# A minibinder against a TlpA family protein disulfide reductase, mutation by mutation

The starting design is an 88-residue minibinder that lays its third helix and the preceding loop against a TlpA family protein disulfide reductase from Pseudomonadota. Every structure and binding effect described here comes from computation, not from experiment.

Target sequence: MSDDIVGDVEVHARARELPSLRFTDGNGAATSLAAFRDRVVLLNVWATWCGPCREEMPTLDRLQAALGGPHFEVVAVSVDAGGLPAVQTFFRETGVKHLHPYLDTFHDAAALITTGIPITLLVDRKGREAGRKLGPATWDDPRMLQLIRRYLLA

Starting binder: MSLEEKKEEIKKKLSELLKEYKELVEKDPEKEKEYLKEIAKAMNDFLIKIVGPPMKGMFNPDQMPPKGFEDAVESIANIAIKKLERQQ

Co-folded model of the target and the binder:
């Protein structure tokens, strides 16, 4: 109960195993969560038509700018049926500069959806779910950065 | 109802409701947001009936712009079908 961080992220007492999650990158190449081994991943399931997703997207982009690199990535996987063009148009129109587009081409990320989007999972370096947030958050908040840095040191 | 029958019903019903929405807006564009709310509710009610609680509130008309509504319908139909498949 008292484990909530900024934006009510539920941090698990023990990391949970995740199923194989396949998706495609901005070049259309197939990839999966396994390809991000040894990185902390903030896995975000979203769509361009989702209001709360749109509201939080600038904070995710700023987080990627601040922490993105060989040890951390925001992996924002879109469930837009319009695919890469829909995401690219959204990034251009809203000024998203640092996030890479990912598409839920195989519908693996959509299976995580329980009560709607956005849904965000904090994934540790071993590919396990360390925590999750249902609904939007301010991802570039200093307390969120501190939470993520904990898993970078683990 | 079989899994395949449910999938077909989802595609058919959401397509019919989307068509109804477009026809309503064509006749009275000034009520576009009102029609969006009415049709989104019908889609939500239908999806909850055929798929169950995981589809509750997938169409949120207060936070969904009319411009993206058709894309949302297609996306949510795909999600509904996938959830049905995983329930089997």
């Amino acid at each position: 109960m008292s484990d909530d961080i900024v934006g009510d992220v539920e941090v698990h007492a023990r990391a949970r195993e995740l199923p194989s999650l396949r998706f495609t990158d901005g070049n259309g190449a197939a990839t999966s969560l396994a390809a991000f081994r040894d990185r902390v991943v903030l896995l975000n399931v979203w769509a361009t038509w989702c209001g709360p997703c749109r509201e939080e997207m600038p904070t995710l982009d700023r987080l990627q700018a601040a922490l993105g690199g060989p040890h951390f990535e925001v992996v924002a996987v879109s469930v837009d049926a319009g695919g890469l063009p829909a995401v690219q148009t959204f990034f251009r129109e809203t000024g998203v500069k640092h996030l890479h587009p990912y598409l839920d081409t195989f519908h693996d990320a959509a299976a995580l959806i329980t009560t709607g989007i956005p849904i965000t999972l904090l994934v540790d370096r071993k590919g396990r779910e360390a925590g999750r947030k249902l609904g939007p958050a301010t991802w570039d908040d200093p307390r969120m950065l501190q939470l993520i840095r904990r898993y970078l040191l683990a | 109802m079989s899994l395949e029958e449910k999938k077909e019903e989802i595609k058919k019903k959401l397509s019919e409701l989307l068509k109804e929405y477009k026809e309503l807006v064509e006749k009275d564009p000034e009520k576009e947001k009102e029609y969006l709310k009415e049709i989104a509710k019908a889609m939500n009610d239908f999806l909850i009936k055929i798929v169950g609680p995981p589809m509750k509130g997938m169409f949120n008309p207060d936070q969904m712009p009319p411009k993206g509504f058709e894309d949302a319908v297609e996306s949510i139909a795909n999600i509904a079908i996938k959830k049905l498949e995983r329930q089997q």

The binder's Met64, Ala72, Ser75 and Ile76 gather around Trp49, in a target loop. Farther along helix 3, Ile79 meets the target's Val79 and Ile113, while Lys82, Lys83 and Arg86 face the target stretch from His107 to Ile113. In the binder's loop, Met58 and Gln63 rest against target Gly116 and Pro52, respectively.

Each step mutates the running best and is compared with it. Mutations are always in the binder.

## Helix 3 and its edges

Step 1 is p.Asp71Ile, replacing an aspartate that only grazes target Trp49. Computed binding goes down, and the mutation is dropped. The isoleucine makes just marginal contact with the target's Trp49 and Asp80. A likely explanation is that it puts a hydrophobic group beside a charged one without burying enough surface to compensate.

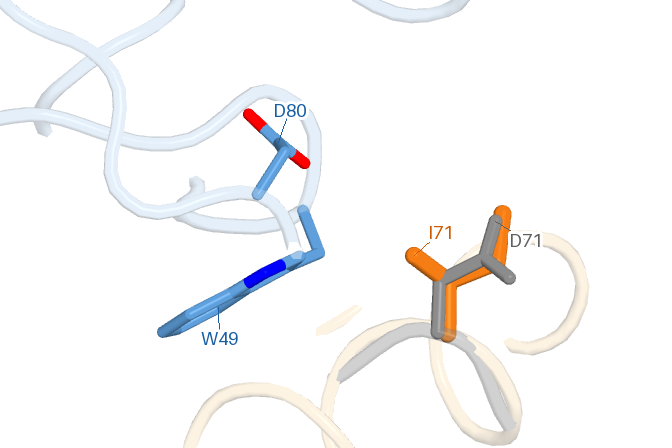
The p.Asp71Ile site with target Trp49 and Asp80, showing the old side chain in gray, the new one in orange and target residues in blue. Here and below, any dashes link polar atoms that lie close in one sampled model; the discussion ignores those that don't recur across predictions.

Step 2 combines p.Lys82Gln and p.Arg86Thr. Lys82 lies against target His107, while Arg86 hydrogen-bonds to that histidine's backbone, forms a salt bridge with target Asp108 and touches target Ala111. Predicted binding is essentially unchanged, so the starting design stays. Gln82 contacts both His107 and Ala111, whereas Thr86 has no lasting contact. The arginine's interactions may be worth little, as is common for surface salt bridges, or the glutamine may offset their loss.

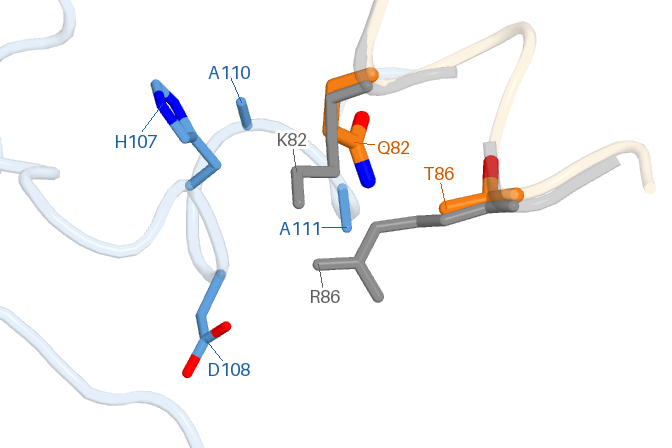
Mutations p.Lys82Gln and p.Arg86Thr beside target His107, Asp108, Ala110 and Ala111.

In step 3, p.Glu74Pro replaces a glutamate that leans on target Ala81. The variant scores about level with the running best and is not kept. Proline maintains the Ala81 contact, although binder Ile79 loses touch with target Val79. Proline usually strains a helix, and the contacts do not explain why no cost appears here.

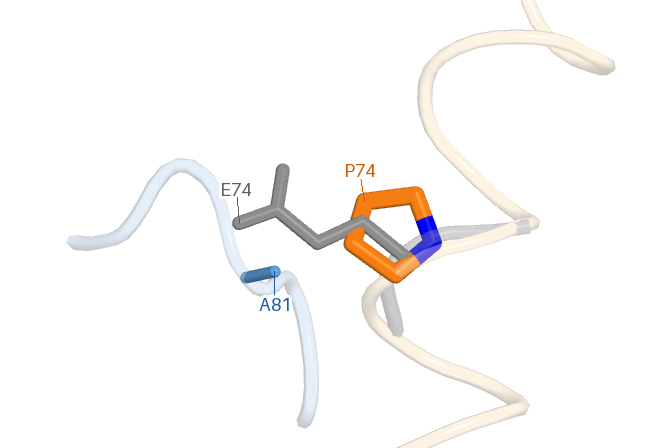
Mutation p.Glu74Pro next to target Ala81.

Step 4, p.Lys67Leu, changes a lysine that brushes target Glu93. Computed binding hardly moves, and Lys67 stays. The leucine finds no stable partner, suggesting that this position contributes little with either residue. Elsewhere, binder Asp71 gains a hydrogen bond to the backbone of target Gly82 but also comes near the like charge of target Asp80.

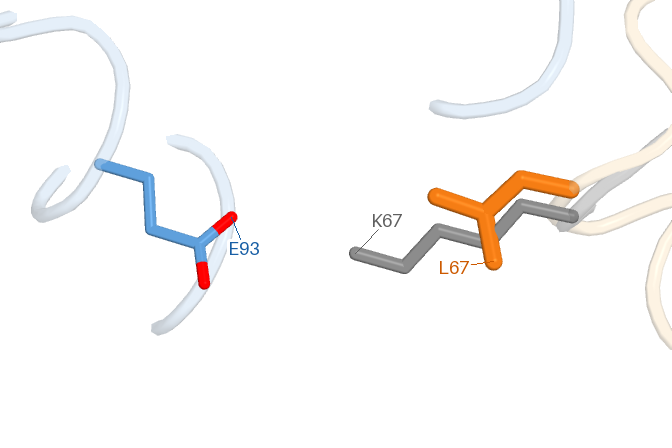
The p.Lys67Leu site with target Glu93.

Step 5 reverses a charge with p.Lys83Glu. The lysine lies along target Ile113 and hydrogen-bonds to its backbone. The result is a poorer predicted binder and is set aside. Glu83 makes no persistent contact, and a new contact between binder Met58 and Ile113 does not make up the difference. The probable cause is that lysine can donate a hydrogen bond to a backbone carbonyl, which the shorter, negatively charged glutamate cannot do.

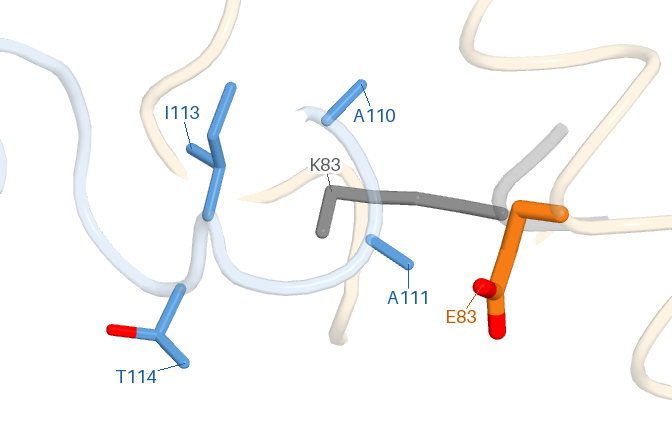
Mutation p.Lys83Glu with target Ala110, Ala111, Ile113 and Thr114.

## The helix face over target Trp49

Step 6 pairs p.Asp71Val with p.Ser75Ile. Asp71 is at the fringe of target Trp49, while Ser75 sits against that ring and hydrogen-bonds both to the tryptophan and to the backbone of target Val79 and Ala81. Predicted binding is far weaker, and neither mutation is kept.

The binder adopts a different pose, with Ile75 touching Trp49 and Val79 and Val71 making no steady contact. Replacing a small hydroxyl-bearing side chain with a branched hydrocarbon removes its hydrogen bonds and may crowd the site. However, a hydrophobic residue at position 71 is already unfavorable in step 1, so the loss cannot be assigned to position 75 alone.

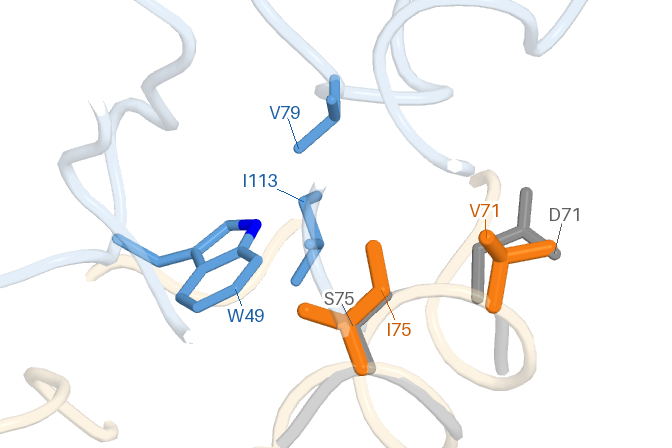
Mutations p.Ser75Ile and p.Asp71Val with target Trp49, Val79 and Ile113, the old binder overlaid on the new pose.

Step 7 is p.Ala72Val, at an alanine whose methyl group rests on target Trp49. This design scores below the running best, so alanine remains. Valine touches the same tryptophan and gains no other partner. Its branched side chain is probably too bulky for such a close approach, and it also suits a helix less well.

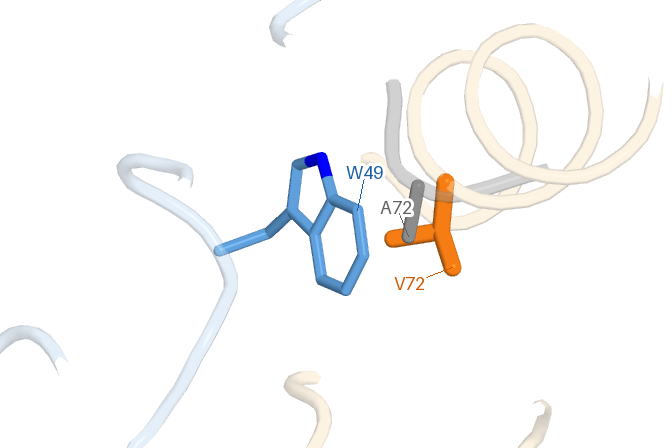
Mutation p.Ala72Val against target Trp49.

Step 8 brings p.Glu74Asp and p.Ile76Leu, at residues that contact target Ala81 and Trp49, respectively. There is no appreciable change in predicted binding, and the pair is not carried forward. Leu76 still meets Trp49, while the shorter Asp74 scarcely reaches Ala81. Binder Met58 picks up target Ile113, and binder Asp71 hydrogen-bonds to the Ala81 backbone while approaching target Asp80. Together with step 3, this suggests that position 74 is tolerant.

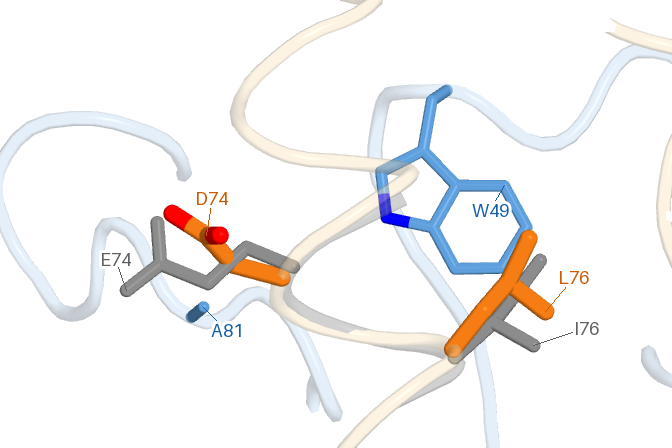
Mutations p.Ile76Leu and p.Glu74Asp with target Trp49 and Ala81.

## Target His107 and the surroundings of Trp49

In step 9, p.Lys82His replaces the lysine lying against target His107. Predicted binding is improved, and this variant becomes the running best. His82 contacts the same histidine, so the gain may come from a better fit between two rings than between a ring and a flexible chain. Binder Asp71 also bonds to the backbone of target Gly82 and nears target Asp80, but that arrangement appears in step 4 without any benefit.

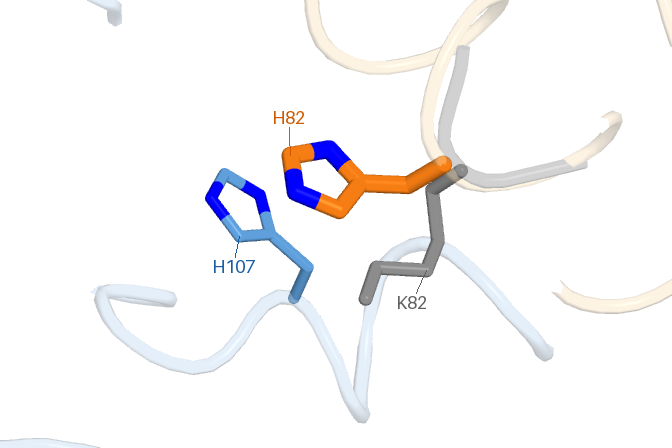
Mutation p.Lys82His beside target His107.

Step 10 applies p.Ala72Glu and p.Ile76Leu, where both original residues touch target Trp49. Computed binding goes down sharply, and the pair is discarded. Both replacements still contact the ring, while binder Asp71 loses its contacts with target Asp80 and Gly82. A carboxylate pressed against tryptophan could be costly to strip of water, and step 7 also suggests limited room at position 72. Leu76 is tolerated in step 8, but neither mutation is tested alone, so their shares remain uncertain.

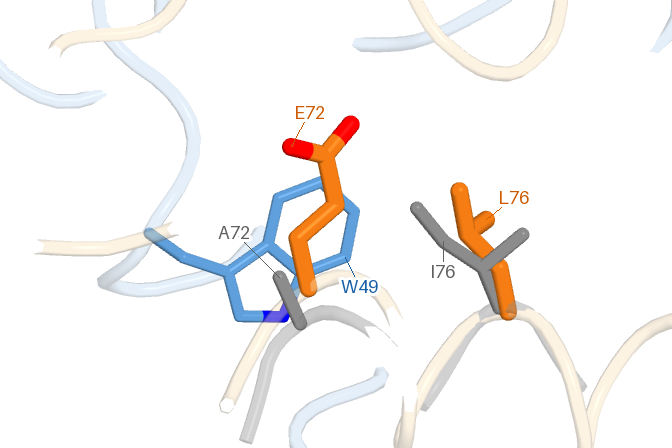
Mutations p.Ala72Glu and p.Ile76Leu around target Trp49.

Step 11 is p.Gly68Tyr, at a glycine that only just reaches target Trp49. The variant scores above the running best and takes its place, with His82 retained. Tyr68 lies against the target's Trp49 and Arg54 and hydrogen-bonds to the arginine, while binder Asp71 again leaves target Asp80 and Gly82. The new side chain probably fills space that glycine leaves empty, and replacing glycine may also steady the helix.

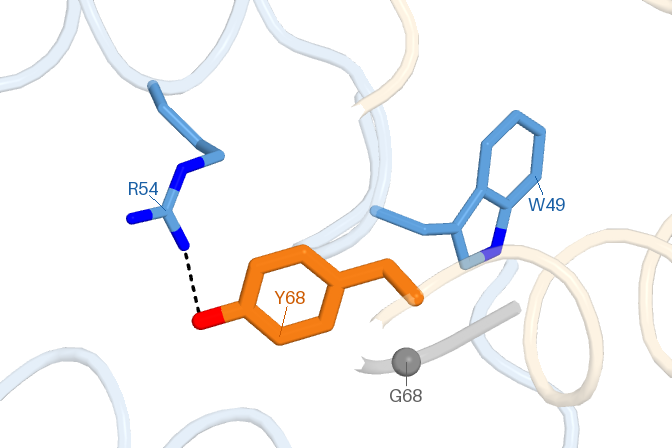
Mutation p.Gly68Tyr with target Trp49 and Arg54.

Step 12 combines p.Lys56Arg and p.Tyr68Leu. Lys56, in the binder's loop, skims target Thr115, and Tyr68 has the Trp49 and Arg54 contacts just described. Predicted binding is stronger, and both mutations enter the running best.

Arg56 makes only glancing contact with target Thr115 and Gly116. Leu68 keeps Trp49 but gives up Arg54, which binder Pro65 now touches. Leucine may fit the tryptophan well enough to make the tyrosine's hydrogen bond dispensable, though its effect cannot be separated from that of Arg56.

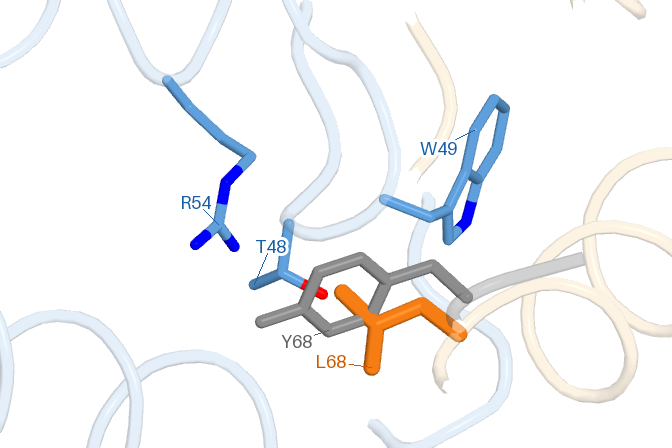
Mutation p.Tyr68Leu with target Thr48, Trp49 and Arg54.

Step 13 introduces p.Leu68Tyr and p.His82Lys. Beforehand, Leu68 rests on target Trp49, and His82 both touches and hydrogen-bonds to target His107. Predicted binding is reduced, so Leu68 and His82 stay. Tyr68 contacts Trp49 and regains its hydrogen bond to target Arg54, Lys82 touches His107 without a hydrogen bond, and binder Met58 loses target Gly116. The result agrees with steps 9 and 12 and may reflect a poorer fit at either site or both.

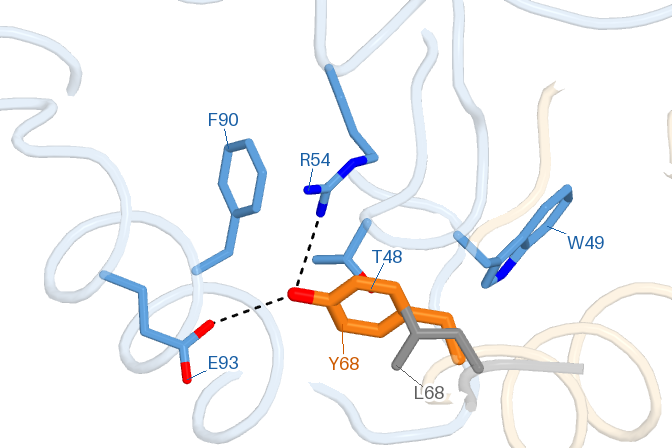
Mutation p.Leu68Tyr with target Thr48, Trp49, Arg54, Phe90 and Glu93.

## The patch around target Ala110 and Ala111

Step 14, p.Arg86Val, replaces the arginine that hydrogen-bonds to the target's His107 backbone, pairs with its Asp108 and touches its Ala111. Computed binding holds about steady, and Arg86 is retained. Val86 has no consistent target contact, and binder His82 loses its hydrogen bond to His107. Meanwhile, binder Gln63 gains a contact with target Gly51 and a hydrogen bond to target Glu55. As in step 2, the arginine seems less important than its contacts suggest, although gains elsewhere could mask a cost.

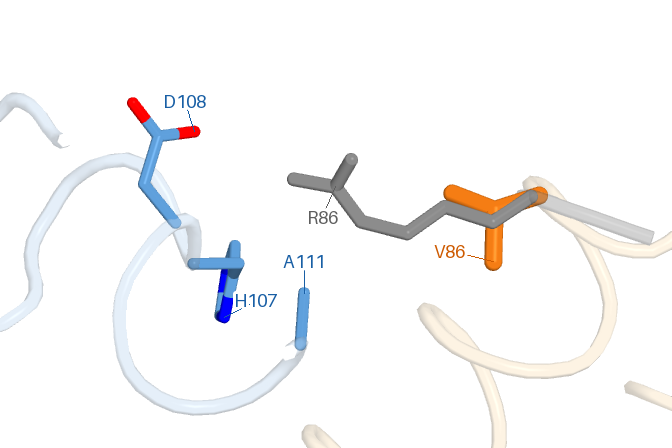
Mutation p.Arg86Val with target His107, Asp108 and Ala111.

Step 15 is p.Ile79Leu, at an isoleucine that contacts target Val79 in the running best. The variant is a poorer predicted binder and is not adopted. Leucine reaches the target's Ala110 and Ile113 as well as Val79, but binder Met58 loses Ile113 and binder Lys83 loses a hydrogen bond to the Ala110 backbone. Leucine's different branching may displace these neighbors, so that touching more of the target gives a worse overall fit.

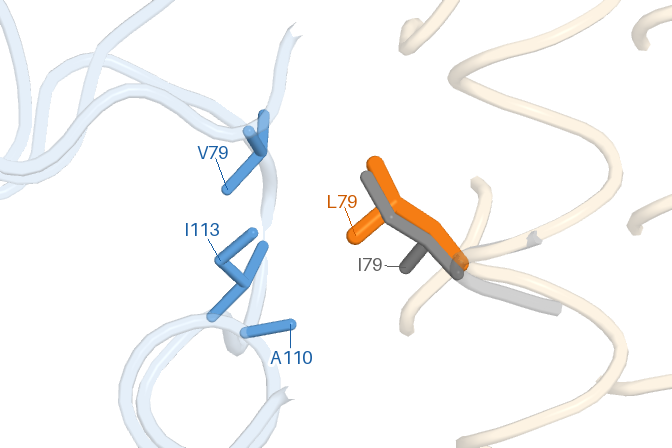
Mutation p.Ile79Leu among target Val79, Ala110 and Ile113.

## The interface as a whole

The best design is the one from step 12. It carries p.Lys56Arg, p.Gly68Leu and p.Lys82His relative to the start, its predicted binding is far stronger, and its interface is modelled with confidence.

Final binder: MSLEEKKEEIKKKLSELLKEYKELVEKDPEKEKEYLKEIAKAMNDFLIKIVGPPMRGMFNPDQMPPKLFEDAVESIANIAIHKLERQQ

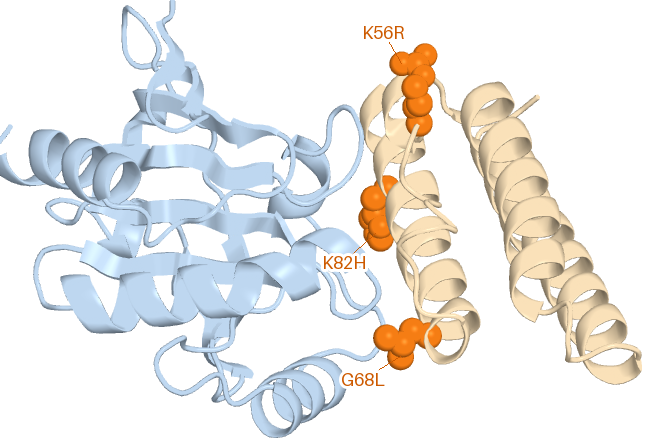
The final complex, with the target in pale blue, the binder in pale orange and side chains that differ from the start as orange spheres.

The predictions favor a binder that surrounds target Trp49 with closely fitting, mostly nonpolar side chains: Met64, Leu68, Ala72 and Ile76. Position 68 does better with a substantial side chain than with glycine, while position 72 does best with alanine. Ser75 adds a small polar group that bonds to both the tryptophan and the nearby target backbone.

Farther along the binder's helix, the models prefer isoleucine at 79 against target Val79, histidine at 82 against target His107, and lysine at 83 to reach the backbone of target Ala110 and Ile113. Binder positions 67, 74 and 86 tolerate the replacements tried, and the separate value of Arg56 is unknown.

The predictions argue against extra bulk at binder position 72, isoleucine at 71, leucine at 79 and a negative charge at 83. The largest predicted losses come from Val71 with Ile75 and from Glu72 with Leu76, both pairs that enlarge a small residue lying against target Trp49.